Designing an antibody against a bacterial nucleoid-associated protein

The surface this antibody covers is a stretch of strand rich in glutamates, together with nearby loops and the face of a helix. It belongs to the bacterial nucleoid-associated protein UT28_C0001G0047. The structures and binding effects that follow, however believable, are computed rather than measured.

Target sequence: MLDKAKQLYDLQKKARAIQKELKETEVEAKAANGLVSVVFNGEQHIQEVVIDESLLKPENKRDLEKALQQCIAEAVSRVQALAAEKMKAIAGDLNIPGM

Starting antibody Fv: VH: EVKLEESGGGLVQPGGSMKLSCAASGFTFMAYAMNWVRQSPEKGLEWVAEISPGVDSPAIYYAESVKERFTILRDDSKSSVYLQMNSLRAEDTGIYYCSREALRIRSEKNRGLDVWGAGTTVTVSS VL: DIQMTQSPTSLSASVGETVTITCRTSENIGKDLTWYQQKQGKSPQVLVYNAATLADGVPSRFSGSGSGTQYSLKINSLQPEDFGTYYCQHYSKGRWTFGGGTKLEIK

The predicted pose of the binder on its target:
């Protein structure tokens, strides 16, 4: 009983530290030769969208949509990989079955 | 420990080809954009190429001096980045570094290339 | 492309002296500037980013400053391990630009 409560407390403490680290970490994804970028933090919250003014014309609509889709997919994939690796390291360190 | 280890350098004749490799370990490779930077006595540090992570369409950038002759590639399953160099010239001679682009913190601007390998030497000479 | 001009190209100084290295840019870069140190026979390492923020583990005798088109790296109380080559660098829109370098030699 006491050992399980200590394990839960230690896990929560490490998880909170990792969540704070992920919140502060940011990934910038770029597309359209650097003319489009997005920034996500490790909690997958969008922080910034930048679109160069040269792309703000009706004829660029499809290209801009593709660039944004590419940027967002890349940023989400990168931050998900960071979060998964951090949580996997905690589970390994505590050696908790089923985690 | 975070490490980058380059290989594949050597002596090559002008017009020849060479492929450099960089093996990464100790960090979440697929979360980071990777770069090649070269160094010569005449020019110092000179950026060569950048590749972002991405399954279908990674963002790729080249220095104008190497565009259409060099190809940067990455293999996330092997935690590796490569540089295929074709039509080599004397001015391509130098030490080639693999480097990792630092992640941003709290909406700070670019934080540079925070991890570098020891480099691999490429000599283009007849 | 943005041009980055470092001065001096080389510098000799004694242990304990204070030195300043400058980096001038062809246009305003908004403090988006990184300083690297490369010791003899080693690869470069980040010293300062965002013009004035010390990277982790960098001694406080290093300091960066500047804005607009002119930036400086100051090394107080020079130590034997500080000699080597220093580079400034800017990143914009998928392009990494380095200055020409400043070689710091111990007298």
């Amino acid at each position: 009983m006491l050992d399980k409560a200590k394990q839960l407390y230690d896990l929560q403490k490490k998880a909170r530290a990792i969540q704070k680290e992920l919140k502060e970490t940011e990934v910038e994804a770029k597309a359209a030769n650097g003319l489009v970028s997005v920034v996500f933090n490790g909690e997958q919250h969008i922080q910034e969208v930048v679109i160069d003014e040269s792309l703000l014309k009706p004829e660029n609509k499809r290209d801009l949509e593709k660039a944004l889709q590419q940027c967002i997919a890349e940023a989400v994939s990168r931050v998900q990989a960071l979060a998964a690796e951090k949580m996997k390291a905690i589970a390994g360190d505590l050696n908790i079955p089923g985690m | 420990e975070v490490k980058l280890e380059e290989s594949g350098g050597g002596l090559v004749q002008p017009g020849g080809s060479m492929k450099l490799s960089c093996a990464a370990s100790g960090f979440t490779f697929m979360a980071y954009a990777m770069n090649w930077v070269r160094q010569s006595p005449e020019k110092g540090l000179e950026w060569v190429a950048e590749i972002s992570p991405g399954v279908d369409s990674p963002a790729i950038y080249y220095a104008e001096s190497v565009k259409e002759r060099f190809t940067i590639l990455r293999d996330d399953s092997k935690s590796s980045v490569y540089l295929q160099m074709n039509s080599l010239r004397a001015e391509d001679t130098g030490i080639y570094y693999c480097s990792r682009e630092a992640l941003r913190i709290r909406s700070e601007k670019n934080r540079g290339l925070d991890v570098w390998g020891a480099g691999t030497t490429v000599t283009v000479s007849s | 492309d943005i041009q980055m001009t470092q001065s001096p190209t080389s510098l000799s100084a004694s242990v304990g002296e204070t030195v300043t290295i400058t980096c001038r840019t062809s246009e305003n870069i908004g403090k988006d500037l990184t300083w690297y140190q490369q010791k003899q026979g080693k690869s470069p390492q980040v010293l300062v980013y965002n013009a004035a923020t010390l990277a982790d583990g960098v001694p406080s005798r290093f300091s960066g400053s500047g804005s607009g088109t002119q930036y400086s790296l100051k090394i107080n109380s020079l130590q034997p391990e500080d000699f080597g080559t220093y580079y400034c660098q800017h990143y914009s829109k998928g392009r990494w630009t380095f200055g020409g370098g400043t070689k710091l030699e111990i007298k």

Numbering runs sequentially along each chain. At the start, heavy CDR-H3 lies along the target's E24 to E28, while CDR-H1 rests on the helix bearing target R78, A81 and L82. Target K30 meets heavy E50, heavy E101 and light Y91. Each variant is compared with the template, the best design so far.

Heavy A33P+R104L is superior by the score and becomes the template. Proline rests against target R78, which alanine only grazed. Leucine keeps the backbone hydrogen bond to target E26 but gives up arginine's salt bridges to E26, E28 and E48. Heavy K109 and R111 now pair with target E48 and E28, which may compensate.

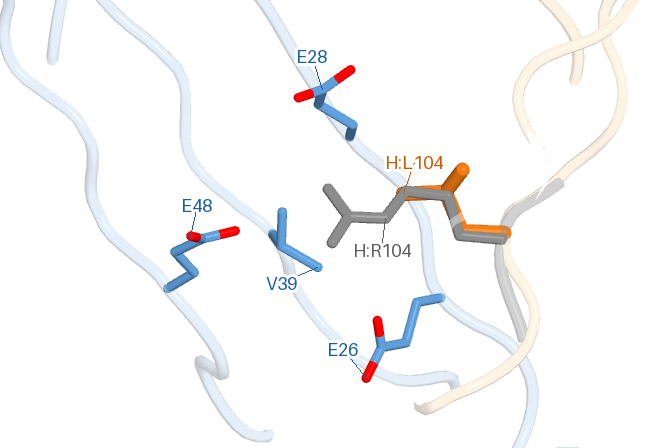
Heavy R104L beside target E26, E28, V39 and E48, with the old side chain gray, the new one orange and target residues blue. Throughout, dashed lines are the polar contacts of just the one model drawn; the discussion ignores those that don't recur across predictions.

Heavy R106K+R111Q is expected to be a weaker binder. Lysine preserves arginine's backbone hydrogen bond and packing with target E24. Neutral glutamine, however, loses the salt bridge to target E28, the likelier cost.

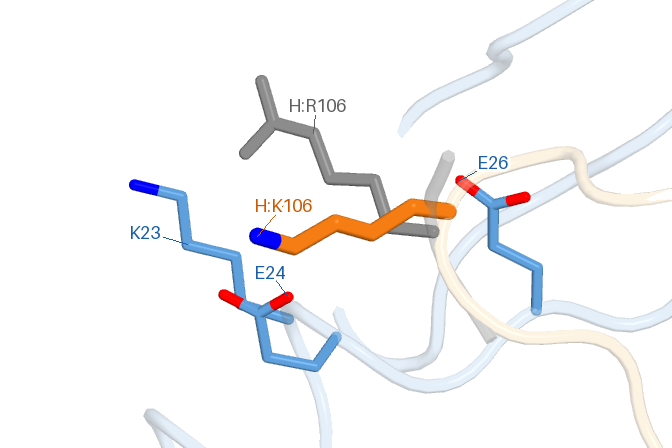
Heavy R106K with target K23, E24 and E26.

With heavy P53Y+K109E, the design is far inferior by the score, and the complex cannot be modelled reliably. Tyrosine may be too bulky where proline lay against target R78, and glutamate could repel target E48, the lysine's former partner.

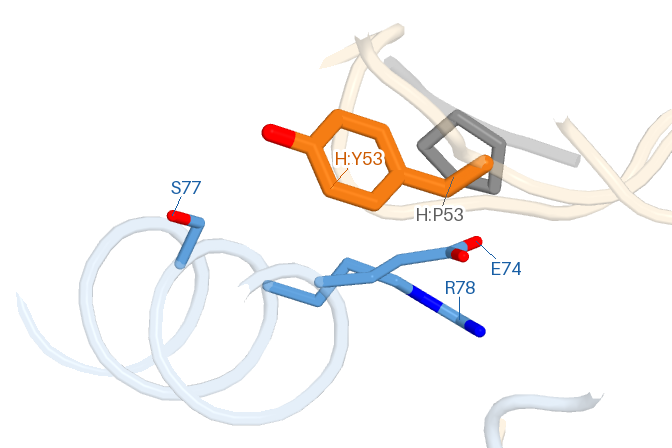
Heavy P53Y with target E74, S77 and R78.

Heavy I105L + light Y91L is expected to bind much more weakly. Position 105 stays at the fringe of the interface. The light-chain tyrosine both packed against and hydrogen-bonded to target K30, whereas leucine, lacking the ring and hydroxyl, hardly reaches it.

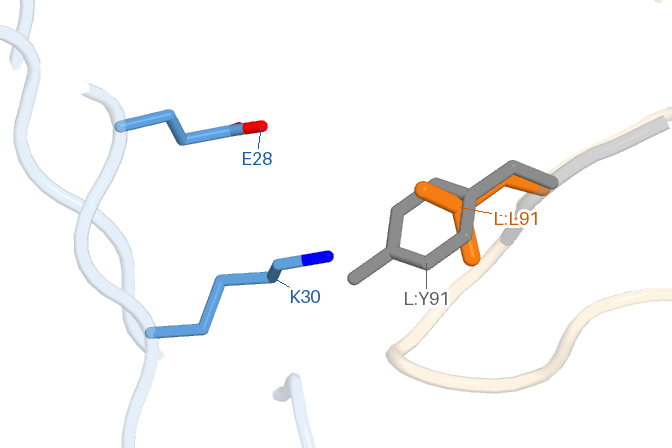
Light Y91L with target E28 and K30.

Heavy A59Y+K109R is expected to be a stronger binder, and both substitutions enter the template. Alanine only brushed the target; tyrosine spreads over target K30, A31, N33 and G34 and hydrogen-bonds to the G34 backbone, a plausible source of the gain. Arginine maintains the salt bridge to target E48. Heavy S52 also gains a hydrogen bond to target E74, though heavy E101 now sits near the like-charged target E28.

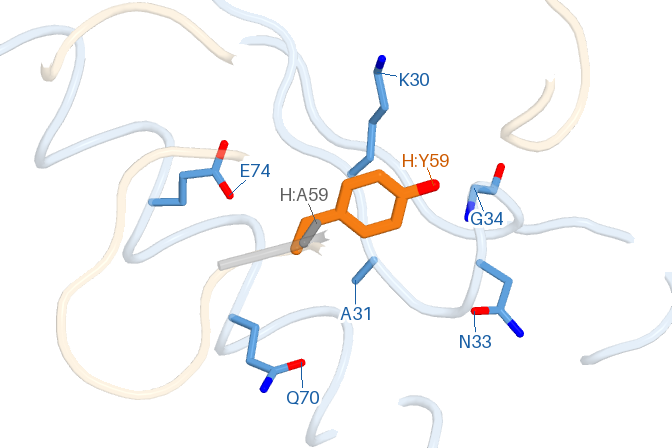
Heavy A59Y with target K30, A31, N33, G34, Q70 and E74.

Heavy E101N+L104Y is inferior by the score. Asparagine removes that close pairing of acids, but also the salt bridge to target K30. Tyrosine adds contact with target V39 and a hydrogen bond to E28, while heavy R111 loses its bridge to E28. The lost charge pairs seem to outweigh the additions.

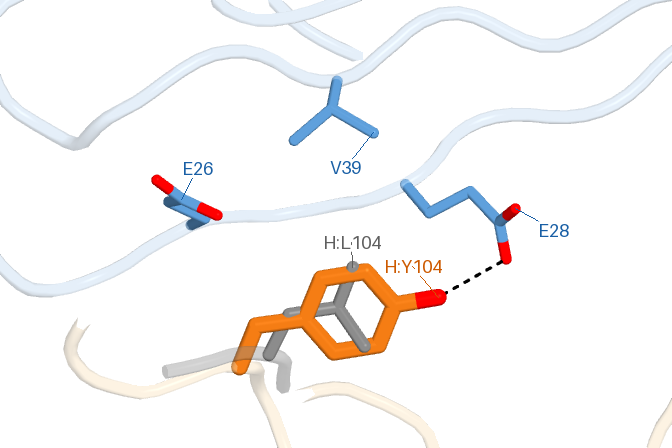
Heavy L104Y with target E26, E28 and V39.

For heavy I105V+R111M, the expectation is a much weaker binder. Valine, like isoleucine, makes little contact. Methionine has arginine's flexibility but no charge to pair with target E28, and heavy R109 loses its bridge to target E48 too, leaving this acidic patch poorly matched.

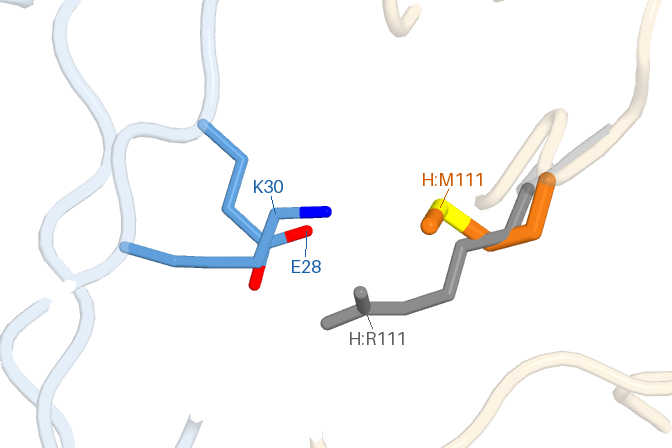
Heavy R111M with target E28 and K30.

Heavy P33D + light G94S proves far inferior by the score. Aspartate trades proline's packing for a salt bridge to target R78, but hydrogen bonds from the heavy A31 backbone to R78 and from heavy S52 to target E74 disappear. Serine loses glycine's faint contact with target N33 and G34. A new salt bridge, then, is no guarantee of improvement.

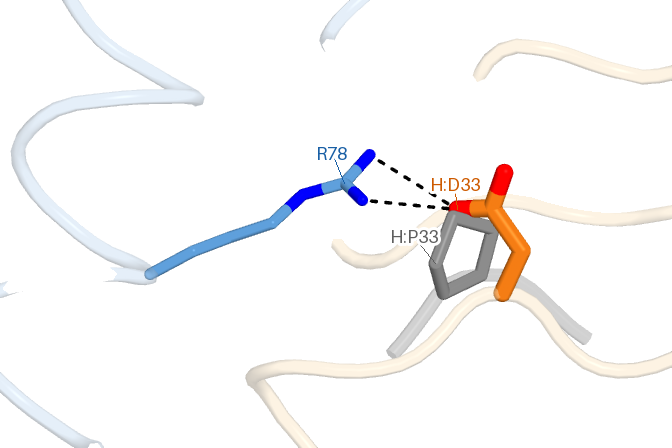
Heavy P33D with target R78.

Heavy Y32V+P53G is about level by the score, so the template stays. Valine drops tyrosine's marginal contact with target R78, and glycine gives up proline's packing there. New contacts may balance this: heavy A31 meets R78, heavy T28 meets target L82, and the heavy G54 backbone hydrogen-bonds to target S77.

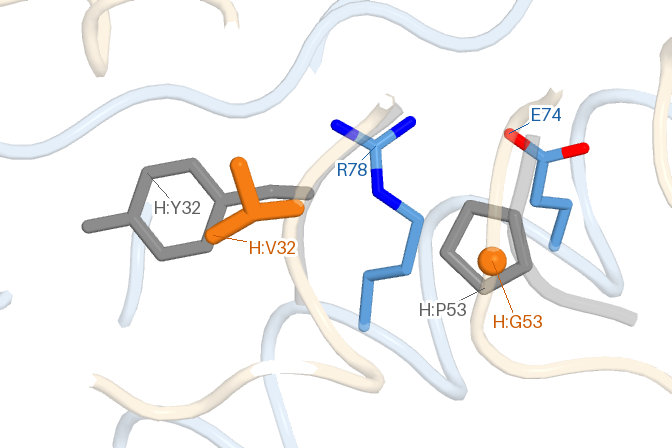
Heavy P53G and Y32V with target E74 and R78.

Heavy S52I + light W96Y is expected to be a far weaker binder, with no dependable placement on the target. Isoleucine cannot make serine's hydrogen bond to target E74. The tryptophan only skimmed target K30, though it could be supporting the surrounding loops.

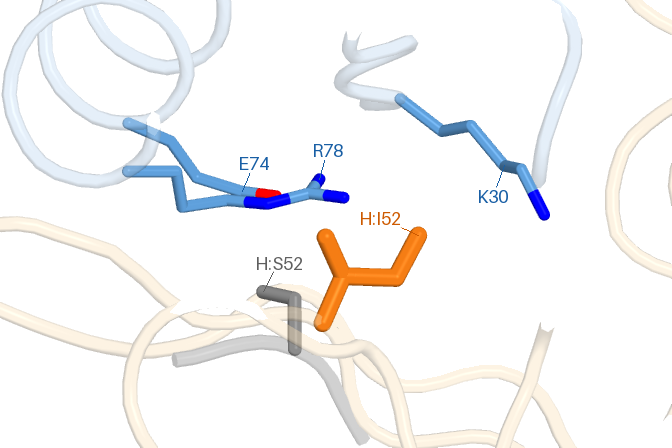
Heavy S52I, laid onto the earlier design's pose, with target K30, E74 and R78.

By the score, heavy L104E+S107P is far inferior, and its binding arrangement is uncertain. Glutamate would put a negative charge where leucine lay against target E26 and E28. Serine had no stable contact, but proline could distort the loop.

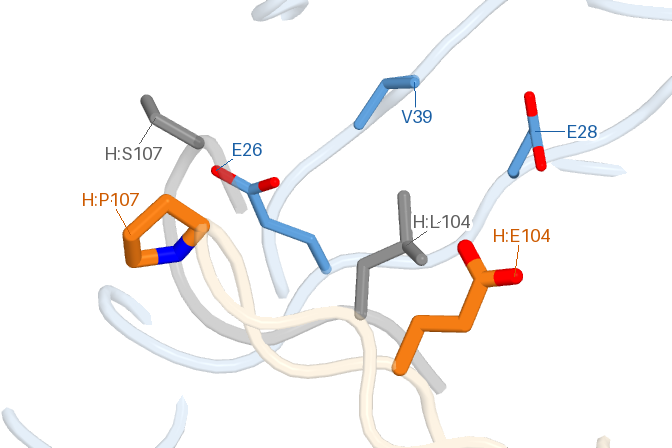
Heavy L104E and S107P with target E26, E28 and V39.

Heavy S57K+S107G is superior by the score and is carried forward as the template. Lysine, like serine before it, only brushes target Q70, and glycine gains a faint contact with target E26. These contacts do not explain the improvement; added positive charge or loop flexibility might contribute.

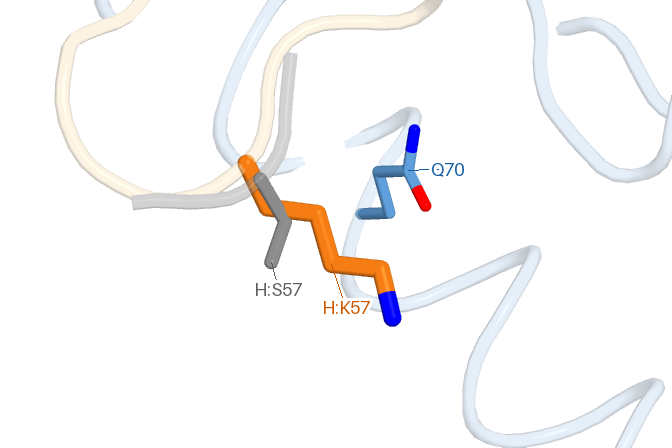
Heavy S57K with target Q70.

Heavy T28N+R106L is expected to bind more weakly. Asparagine keeps threonine's packing on target A81 and E85 and adds a hydrogen bond to the A81 backbone, though heavy M30 loses contact with A81. Leucine retains the backbone bond to target E24, but loses the salt bridge to E24 and packing on E26 that arginine makes in this template. Removing a positive charge near target K23 apparently does not make up for these losses.

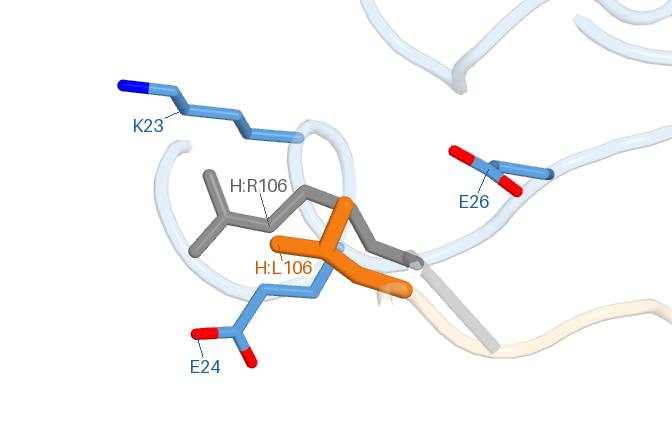
Heavy R106L with target K23, E24 and E26.

Heavy S52D + light Y91S comes out far inferior by the score, and no trustworthy complex emerges. Aspartate would face the acidic target E74 in place of a hydrogen-bond donor, while serine removes the ring that lay against target K30.

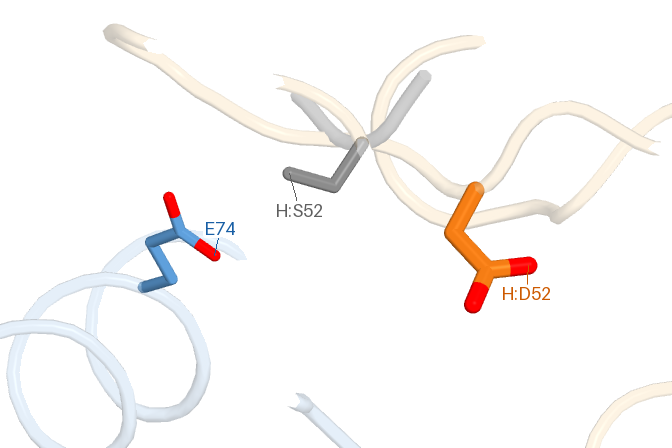
Heavy S52D with target E74.

With heavy Y32D+G107K, a much weaker binder is expected, and the model cannot settle on a position. The original residues had only glancing contact with target R78 and E26, respectively. Both new charges look complementary, so the contacts offer no explanation; the loops may need the ring or the glycine to keep their shape.

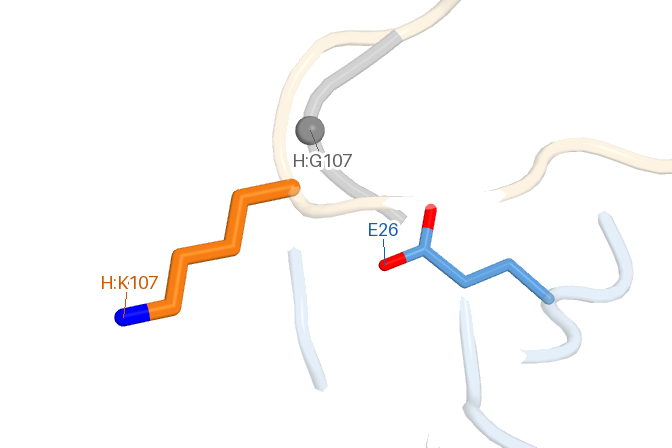
Heavy G107K with target E26.

Heavy R106H + light Y91L is inferior by the score. Histidine, largely uncharged, keeps the backbone bond to target E24 but loses the salt bridge. Leucine again makes little contact with target K30. Heavy L104 and R111 also lose their contacts with target E28, so the cost may be spread along the strand.

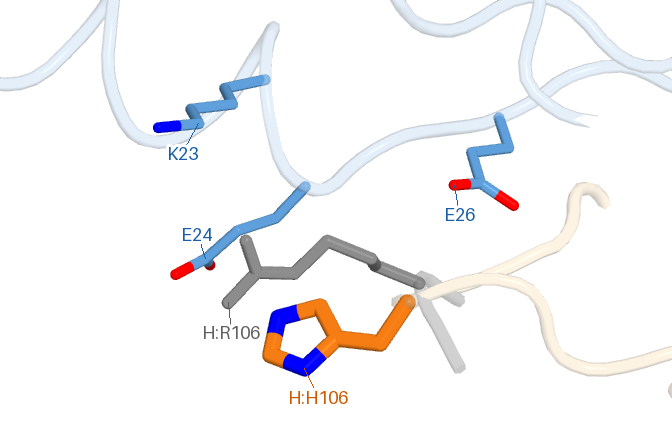
Heavy R106H with target K23, E24 and E26.

Heavy S52E+L103E is expected to be a far weaker binder, without a reliable docked structure. One glutamate would confront target E74, where serine made a hydrogen bond. The other would place a charge where leucine nestled against target T25 and L82, probably a poor setting for it.

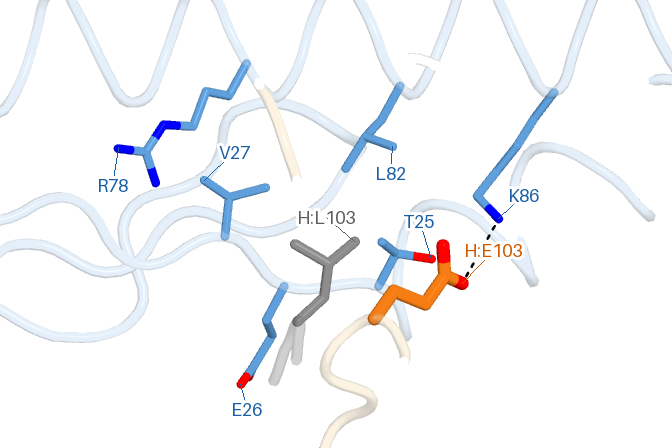
Heavy L103E with target T25, E26, V27, R78, L82 and K86.

The best design overall carries heavy A33P+S57K+A59Y+R104L+S107G+K109R with an unchanged light chain. It is far superior to the start by the score, and its interface is predicted with confidence.

Final antibody Fv: VH: EVKLEESGGGLVQPGGSMKLSCAASGFTFMAYPMNWVRQSPEKGLEWVAEISPGVDKPYIYYAESVKERFTILRDDSKSSVYLQMNSLRAEDTGIYYCSREALLIRGERNRGLDVWGAGTTVTVSS VL: DIQMTQSPTSLSASVGETVTITCRTSENIGKDLTWYQQKQGKSPQVLVYNAATLADGVPSRFSGSGSGTQYSLKINSLQPEDFGTYYCQHYSKGRWTFGGGTKLEIK

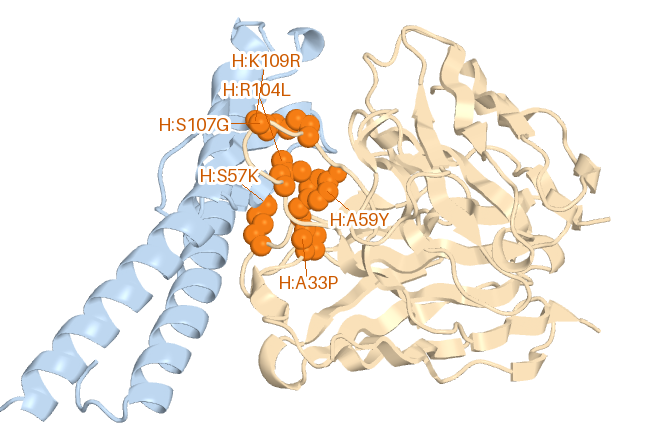
The whole final complex, with the target pale blue, the binder pale orange and side chains that differ from the start as orange spheres.

What does this target want? Because substitutions came in pairs, each position's role is an inference. Along the acidic strand, the predictions favor arginines at heavy 106, 109 and 111, facing target E24, E26, E28 and E48, with backbone hydrogen bonds from heavy 104 and 106 holding the loop alongside. Leucine serves at heavy 104 when neighboring residues supply the charge. Around target K30, they favor the acids heavy E50 and E101 and tyrosines at heavy 59 and light 91. Against the helix, they favor compact or nonpolar side chains: proline at heavy 33, proline or glycine at 53, leucine at 103, and a small hydrogen-bond donor, serine, at 52.

The predictions disfavor variants that put acids at heavy 33, 52, 103, 104 or 109, add bulk at heavy 52 or 53, remove the charge at heavy 101, 106 or 111, or take the tyrosine from light 91.